The binder covers a patch of strands and loops near the N-terminus of a cAMP receptor protein from Stappiaceae. This surface offers exposed backbone for hydrogen bonding, small hydrophobic side chains for packing, and arginines in the loops. The binder is a nanobody, numbered sequentially along its chain rather than by an antibody scheme. All structures and binding outcomes here come from computation, not experiment.

Target sequence: MPQDQLRPKCLEGSQSVSLPKGATVFRAGDPCRNFYLIESGSVRVDLMNSEGKSILLYRIGANETCVLTTSCLLSHESYSAEAVTESDVTALVIPANEFQARIASSEQFREIVFRSFSSRLTRLMAKVDEVSFASLNSRLAKRLLELAGKRDFVETTHERLAQDLGSAREVIGRKLTDWEKQGLIARHRGSIDILSRPALTVLCGQRD

Starting nanobody: EVQLVESGGGLVQAGGSLRLSCVASGITISNDVLAWYRQPPGNERDWVATIYNDNTNYADSVKGRFTVSRDNAKNTLYLQMNSLEPEDTATYYCWDLNNNIWGQGTLVTVSS

This is the structural model for those sequences.
Amino acid sequence: MPQDQLRPKCLEGSQSVSLPKGATVFRAGDPCRNFYLIESGSVRVDLMNSEGKSILLYRIGANETCVLTTSCLLSHESYSAEAVTESDVTALVIPANEFQARIASSEQFREIVFRSFSSRLTRLMAKVDEVSFASLNSRLAKRLLELAGKRDFVETTHERLAQDLGSAREVIGRKLTDWEKQGLIARHRGSIDILSRPALTVLCGQRD
Amino acid sequence: EVQLVESGGGLVQAGGSLRLSCVASGITISNDVLAWYRQPPGNERDWVATIYNDNTNYADSVKGRFTVSRDNAKNTLYLQMNSLEPEDTATYYCWDLNNNIWGQGTLVTVSS
């Protein structure tokens, strides 16, 4: 089954490389020397905090490029994060000077670069939303279990839950709808059945 | 004065062996992604092998016949080529990905 699409003409002449699992593609503080487009495999990008701990920013998969590399090449700055392969990876590699030349001369290349950049920003914003709602998930699950006690149901409303948690009714409603679709709860007029106490208990343990 | 210098190429009969060396100067390659490429006459440059620490990858056409290795004390990358075939005839280049530096190449000719 072809995932074997012919490369766009603006990418012809690019060097292909196969990287083993665990290879460091770039480190925080490195100058940007290459533009990478991942053909297969997965690359993990982590940010190091001031205390030496790292957190996952995002992963780069097939037909994707690194937003930090694009930003670094365009702004002429150093990397702010570290990238490590999580699998064997194949990639196209374009040296920084050739990247600049192609940006200047090829509309097709500009379209590829900026579409990829925009797509990554959209996914990063989705991740920020997910992380923000993780603590609400934990608090909502904990509150439902507290209200239920040993019973398998809670008599409450979306409005009351939102007040309890300092959140908007609409946000609580979306969470409960998602959980109902997953089979964790069932909603009724004025009450919520708890269908999977183990699943809600796992949500209580999620960290900020 | 940062450079990679390949050596060890030459003429060899099919079935023979050669060992290529790539000596780095002006940089330390011990923590870098290093690779071998080859450019057959009249063709584009093709990936051959990559090494990072103890992890290696090979192109299908050379698996089982070629071995990439390095000696950090000598700041040198190696390519051991066994069971050579005429199709292995090419100029071989070493590459340091992290510094984006290529060597000048060494010619390998495999006669039938």

## Mutant 1: positions 50 and 100

The nanobody mutations p.Thr50Trp + p.Asn100Ser alter two loops. In CDR2, Thr50 hydrogen-bonds to the backbone of target Ser18 and lies against Ser18, Leu19 and Pro20; in CDR3, Asn100 hydrogen-bonds to target Asn34. Predicted affinity is far lower, so the starting design remains the incumbent. The mutant cannot be placed reliably. Tryptophan may crowd the target strand, though the pair does not isolate that effect.

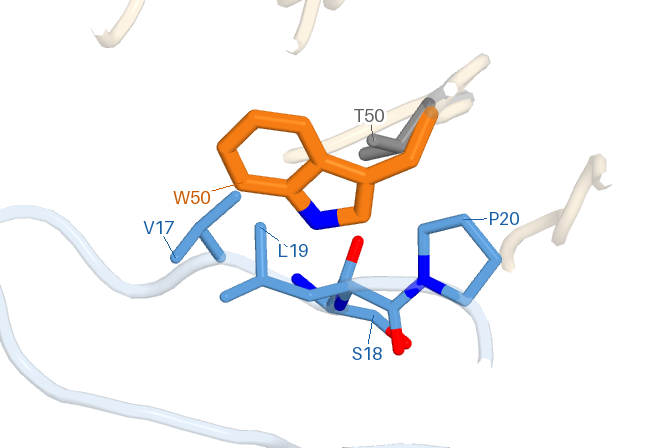
The p.Thr50Trp mutation overlaid on the earlier pose, with the old side chain gray, the new one orange and target Val17 to Pro20 blue. The close-ups each come from a single predicted structure, whose polar contacts are dashed; the text follows the consensus of the predictions, so the two can differ.

## Mutant 2: positions 52 and 99

In p.Tyr52Arg + p.Asn99Ile, CDR2 gives up a tyrosine that covers target Gly22, Ala23 and Thr24 and hydrogen-bonds to Thr24. CDR3 gives up an asparagine that grazes target Arg33. The pair is expected to hurt badly and is dropped. No dependable binding mode emerges, perhaps because flexible, charged arginine replaces a flat ring poorly.

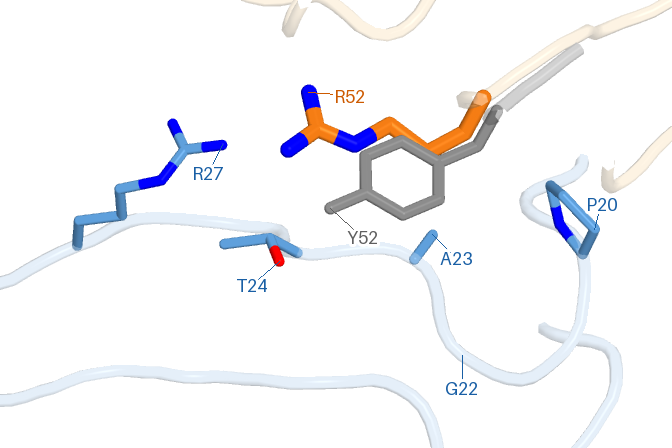
The p.Tyr52Arg site with target Gly22, Ala23, Thr24 and Arg27.

## Mutant 3: positions 95 and 99

Both mutations in p.Trp95Tyr + p.Asn99Tyr fall in CDR3, where Trp95 rests against target Val17 and Val93 and Asn99 just reaches target Arg33. The modelled interaction gets stronger, making this the incumbent. Tyr95 only brushes target Asn34 and Val93, while Tyr99 lies against target Arg33. Binder Leu97 gains contact with target Val93, and binder Thr50 loses target Leu19. An aromatic ring suits arginine's flat, charged end, which may explain the gain, but either mutation could contribute.

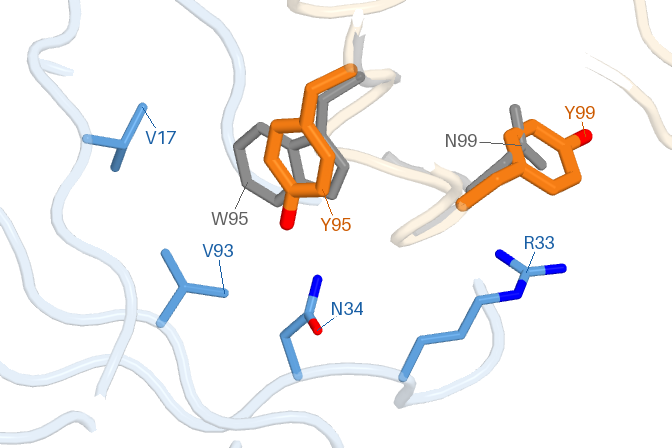
The p.Trp95Tyr + p.Asn99Tyr sites with target Val17, Arg33, Asn34 and Val93.

## Mutant 4: positions 57 and 95

With p.Asn57Ala + p.Tyr95Trp, the lightly engaged Tyr95 reverts. CDR2 also loses an amide that hydrogen-bonds to target Ser18 and the Leu19 backbone while touching Pro20. Predicted affinity is much lower, and the incumbent stays. Trp95 recovers target Val17 and Val93, but Ala57 keeps only target Pro20. Losing hydrogen bonds without replacement plausibly adds to any cost of the reversion.

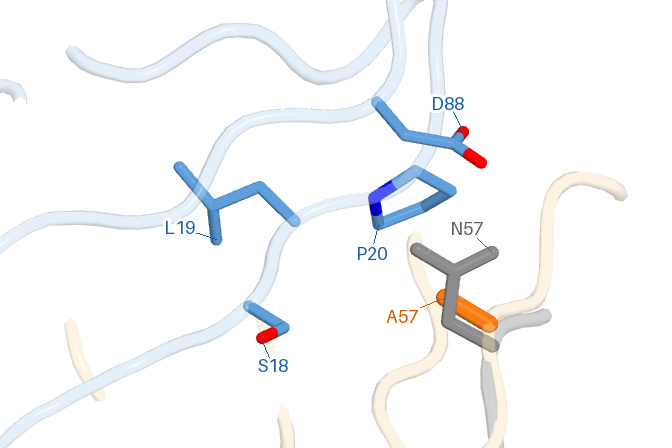
The p.Asn57Ala site with target Ser18, Leu19, Pro20 and Asp88.

## Mutant 5: positions 52 and 98

The pair p.Tyr52Gly + p.Asn98Pro removes the ring over target Gly22 to Thr24, which in this incumbent hydrogen-bonds to target Thr24 and Arg27. CDR3's Asn98 bonds to the target Val25 backbone and, through its own backbone, to target Arg33. The modelled interaction gets weaker, and neither mutation is kept. Gly52 makes scant contact, and the Pro98 backbone bonds to target Asn34. Binder Asn53 gains hydrogen bonds to target Gly22 and Thr24, but binder Asn57 loses its own. The rearrangement apparently falls short of replacing what is removed.

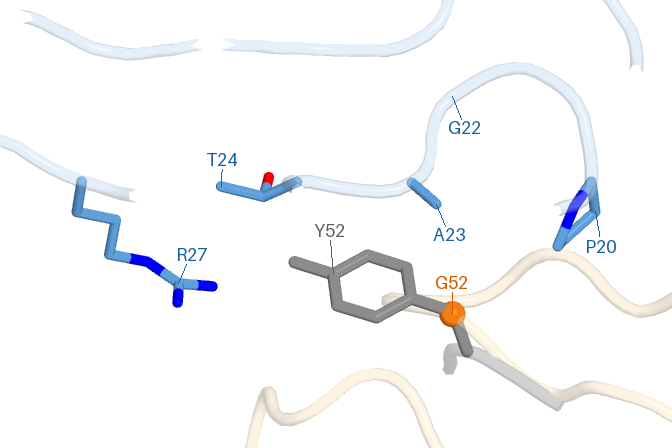
The p.Tyr52Gly site with target Pro20, Gly22, Ala23, Thr24 and Arg27.

## Mutant 6: positions 57 and 98

Next, p.Asn57Leu + p.Asn98Gln replaces the asparagine bonded to target Ser18 and Leu19 and the one bonded to target Val25 and Arg33. Predicted affinity is higher, and both mutations join the incumbent. Leu57 nestles against target Ser18, Leu19, Pro20 and Asp88, while Gln98 hydrogen-bonds to the backbone of target Thr24 and Val25. Binder Val33 also meets target Leu19. Leucine may repay the lost hydrogen bonds with packing that alanine cannot supply, and glutamine's longer reach may help too.

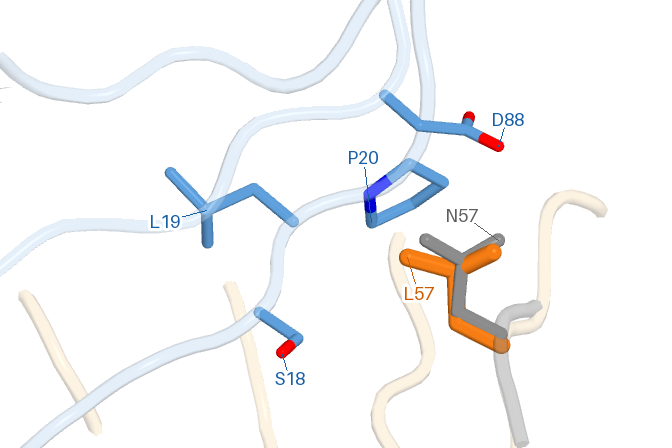
The p.Asn57Leu site with target Ser18, Leu19, Pro20 and Asp88.

## Mutant 7: position 97

The single mutation p.Leu97Phe enlarges a CDR3 residue that contacts target Tyr36 and Val93 and bonds through its backbone to target Asn34. It is expected to hurt, so leucine stays. Phe97 touches target Val17, Leu19, Val25 and Tyr36, but the Asn34 bond disappears. So do the bonds from binder Tyr52 to target Arg27 and binder Gln98 to target Val25. The larger ring seems to displace its neighbours.

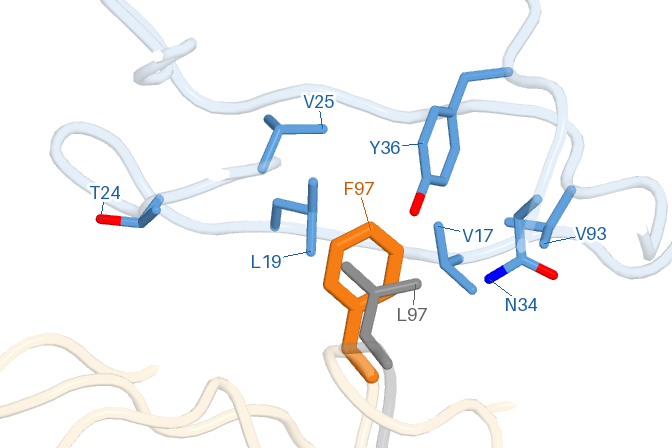
The p.Leu97Phe site with target Val17, Leu19, Val25, Asn34, Tyr36 and Val93.

## Mutant 8: positions 52 and 100

In p.Tyr52Leu + p.Asn100Lys, the ring over target Gly22 to Thr24 becomes aliphatic, and the amide touching target Asn34 and Pro95 becomes a long cation. The modelled interaction gets far weaker, leaving the incumbent in place. With no trustworthy pose, contacts cannot show which mutation is responsible.

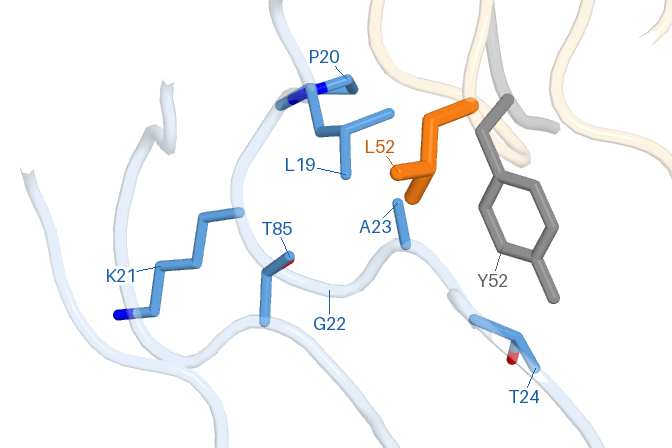
The p.Tyr52Leu mutation overlaid on the earlier pose, beside target Leu19 to Thr24.

## Mutant 9: position 31

The CDR1 mutation p.Asn31Ser shortens a residue whose backbone hydrogen-bonds to target Arg27. Predicted affinity is essentially unchanged, and Asn31 is retained. Serine makes the same bond, which probably depends little on the side chain.

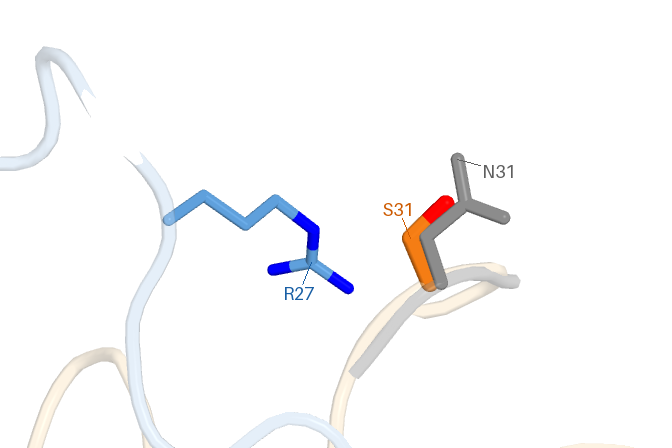
The p.Asn31Ser site with target Arg27.

## Mutant 10: position 33

Also in CDR1, p.Val33His replaces a side chain resting on target Leu19. The modelled interaction holds about level, and the incumbent keeps valine. His33 hydrogen-bonds to the target Thr24 backbone. Among other shifts, framework Tyr37 moves its bond from the backbone of target Ser16 to that of Ser18, and binder Asn31 releases target Arg27. Gains and losses appear to cancel.

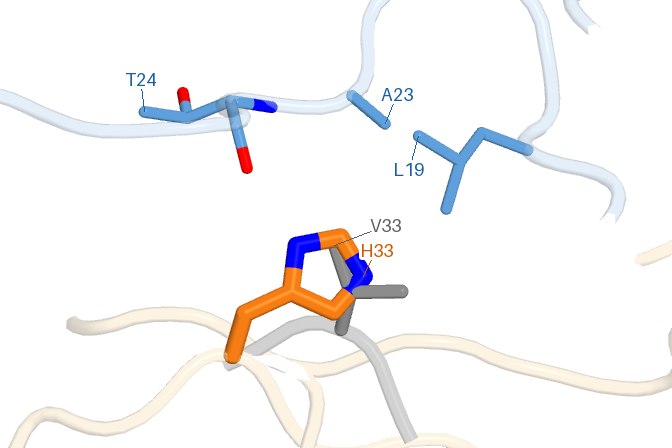
The p.Val33His site with target Leu19, Ala23 and Thr24.

## Mutant 11: positions 52 and 95

The pair p.Tyr52Phe + p.Tyr95Gln takes the hydroxyl from Tyr52, a hydrogen-bond partner of target Thr24 and Arg27, and replaces a ring that skims target Val93. Predicted affinity is sharply lower, and both are discarded. No reliable complex results. The hydroxyl may matter, or Tyr95 may support the shape of CDR3 despite its slight contact.

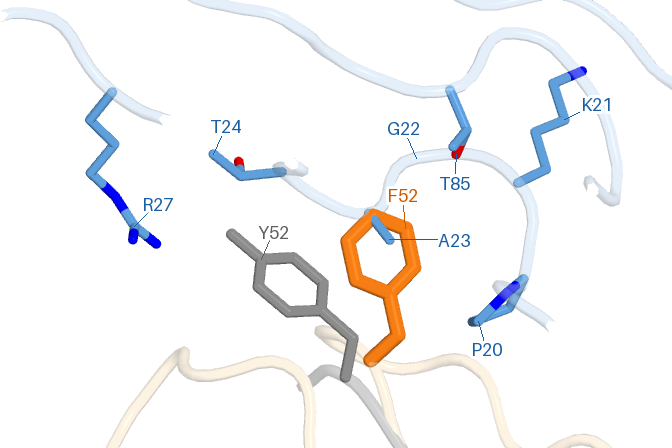
The p.Tyr52Phe mutation overlaid on the earlier pose, beside target Pro20 to Thr24 and Arg27.

## Mutant 12: positions 33 and 99

With p.Val33Glu + p.Tyr99Phe, an acid replaces the valine against target Leu19, and the ring against target Arg33 loses its hydroxyl. Together they are expected to hurt greatly, so the incumbent stands. The binder's placement is uncertain. Burying a charge beside leucine seems the likelier cost, although neither mutation is tested alone.

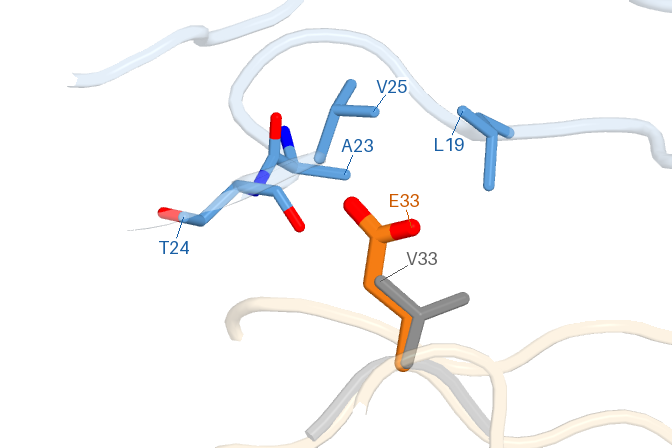
The p.Val33Glu mutation overlaid on the earlier pose, beside target Leu19, Ala23, Thr24 and Val25.

## Mutant 13: position 100

On its own, p.Asn100Ser trims the residue that hydrogen-bonds to target Asn34 and contacts target Pro95. This is expected to help, and the mutant becomes the incumbent. Ser100 keeps the bond and now sits against target Arg33, suggesting that a smaller polar group fits more comfortably. That points to Trp50 as the problem in mutant 1, although the background differs.

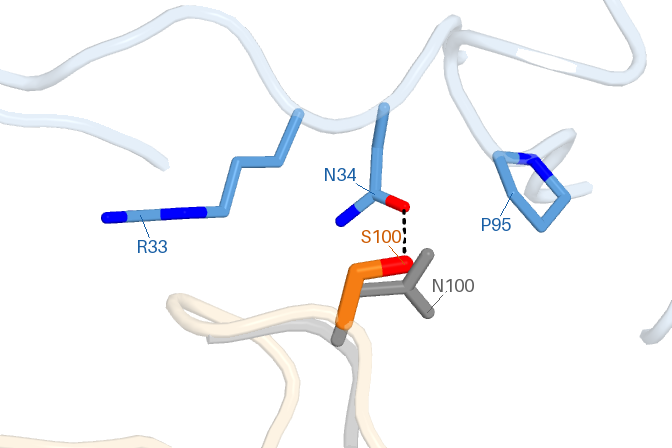
The p.Asn100Ser site with target Arg33, Asn34 and Pro95.

## Mutant 14: position 100

The mutation p.Ser100Leu puts a branched hydrocarbon where serine touches target Arg33 and bonds to Asn34. The modelled interaction gets much weaker, and serine stays. No credible pose is found. Leucine's side chain cannot hydrogen-bond and is probably too bulky here.

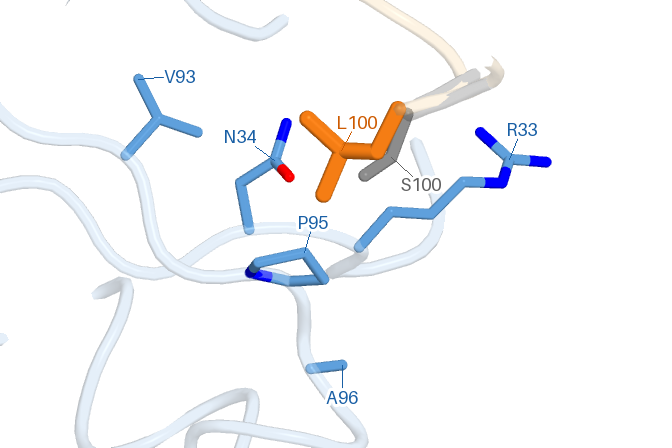
The p.Ser100Leu mutation overlaid on the earlier pose, beside target Arg33, Asn34 and Pro95.

## Mutant 15: positions 52 and 100

In p.Tyr52Phe + p.Ser100Asp, the residues hydrogen-bonded to target Thr24 and Asn34 both lose their hydroxyls. Predicted affinity is far lower, and the incumbent is unchanged. The nanobody moves to another surface, with Phe52 against target Pro198 and Ala199 and Asp100 in a salt bridge with target Lys175. These contacts probably signal a poor fit at the original site, for which either mutation could be responsible.

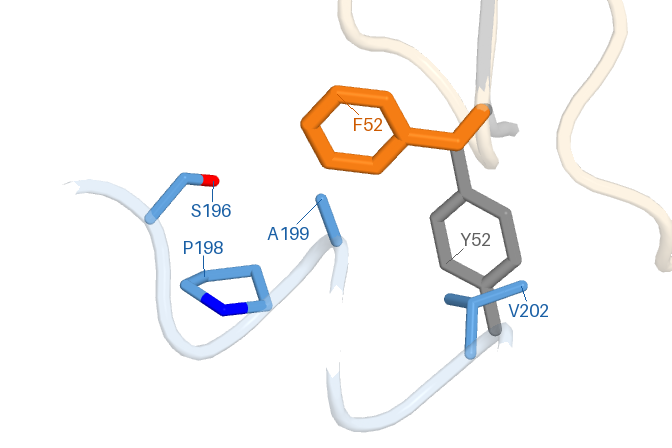
The p.Tyr52Phe site with the old binder overlaid on the new pose, beside target Ser196, Pro198, Ala199 and Val202.

## The resulting design

The best design is mutant 13, carrying p.Asn57Leu + p.Trp95Tyr + p.Asn98Gln + p.Asn99Tyr + p.Asn100Ser. Its predicted affinity is far higher than the starting nanobody's, and its interface is modelled with confidence.

Final sequence: EVQLVESGGGLVQAGGSLRLSCVASGITISNDVLAWYRQPPGNERDWVATIYNDNTLYADSVKGRFTVSRDNAKNTLYLQMNSLEPEDTATYYCYDLQYSIWGQGTLVTVSS

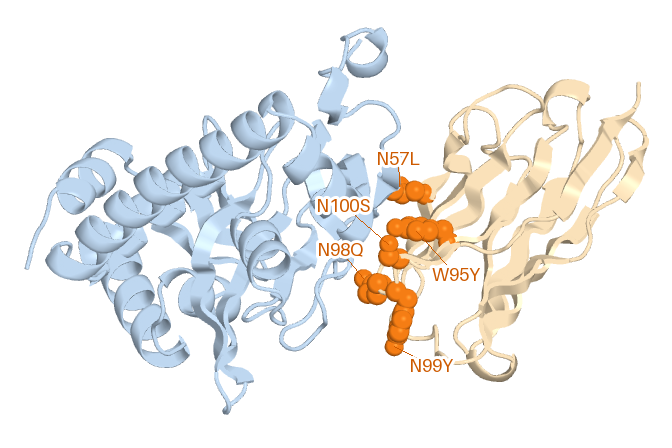
The final complex, with the target pale blue, the binder pale orange and side chains that differ from the start as orange spheres.

The predictions favor a CDR2 that follows target Ser18 to Thr24 closely: compact Thr50 and polar Asn55 for backbone hydrogen bonds, hydrophobic Leu57 for packing, and Tyr52 across the loop. Every mutant lacking Tyr52 fares worse, though each carries a second mutation. Framework Tyr37, Arg45, Trp47 and Trp102 extend the interface over target Gln15, Ser16 and Ser18, while CDR1 tolerates Ser31 or His33 without gain.

In CDR3, they favor Leu97 against target Tyr36 and Val93, Gln98 reaching the target backbone, Tyr99 against target Arg33 (introduced together with binder Tyr95), and small, neutral, polar Ser100 beside target Asn34. The clearest binder substitutions to avoid are phenylalanine at 97 and leucine at 100. Paired mutations also argue, less firmly, against bulk at 50, alanine at 57 and charge at 33 or 100.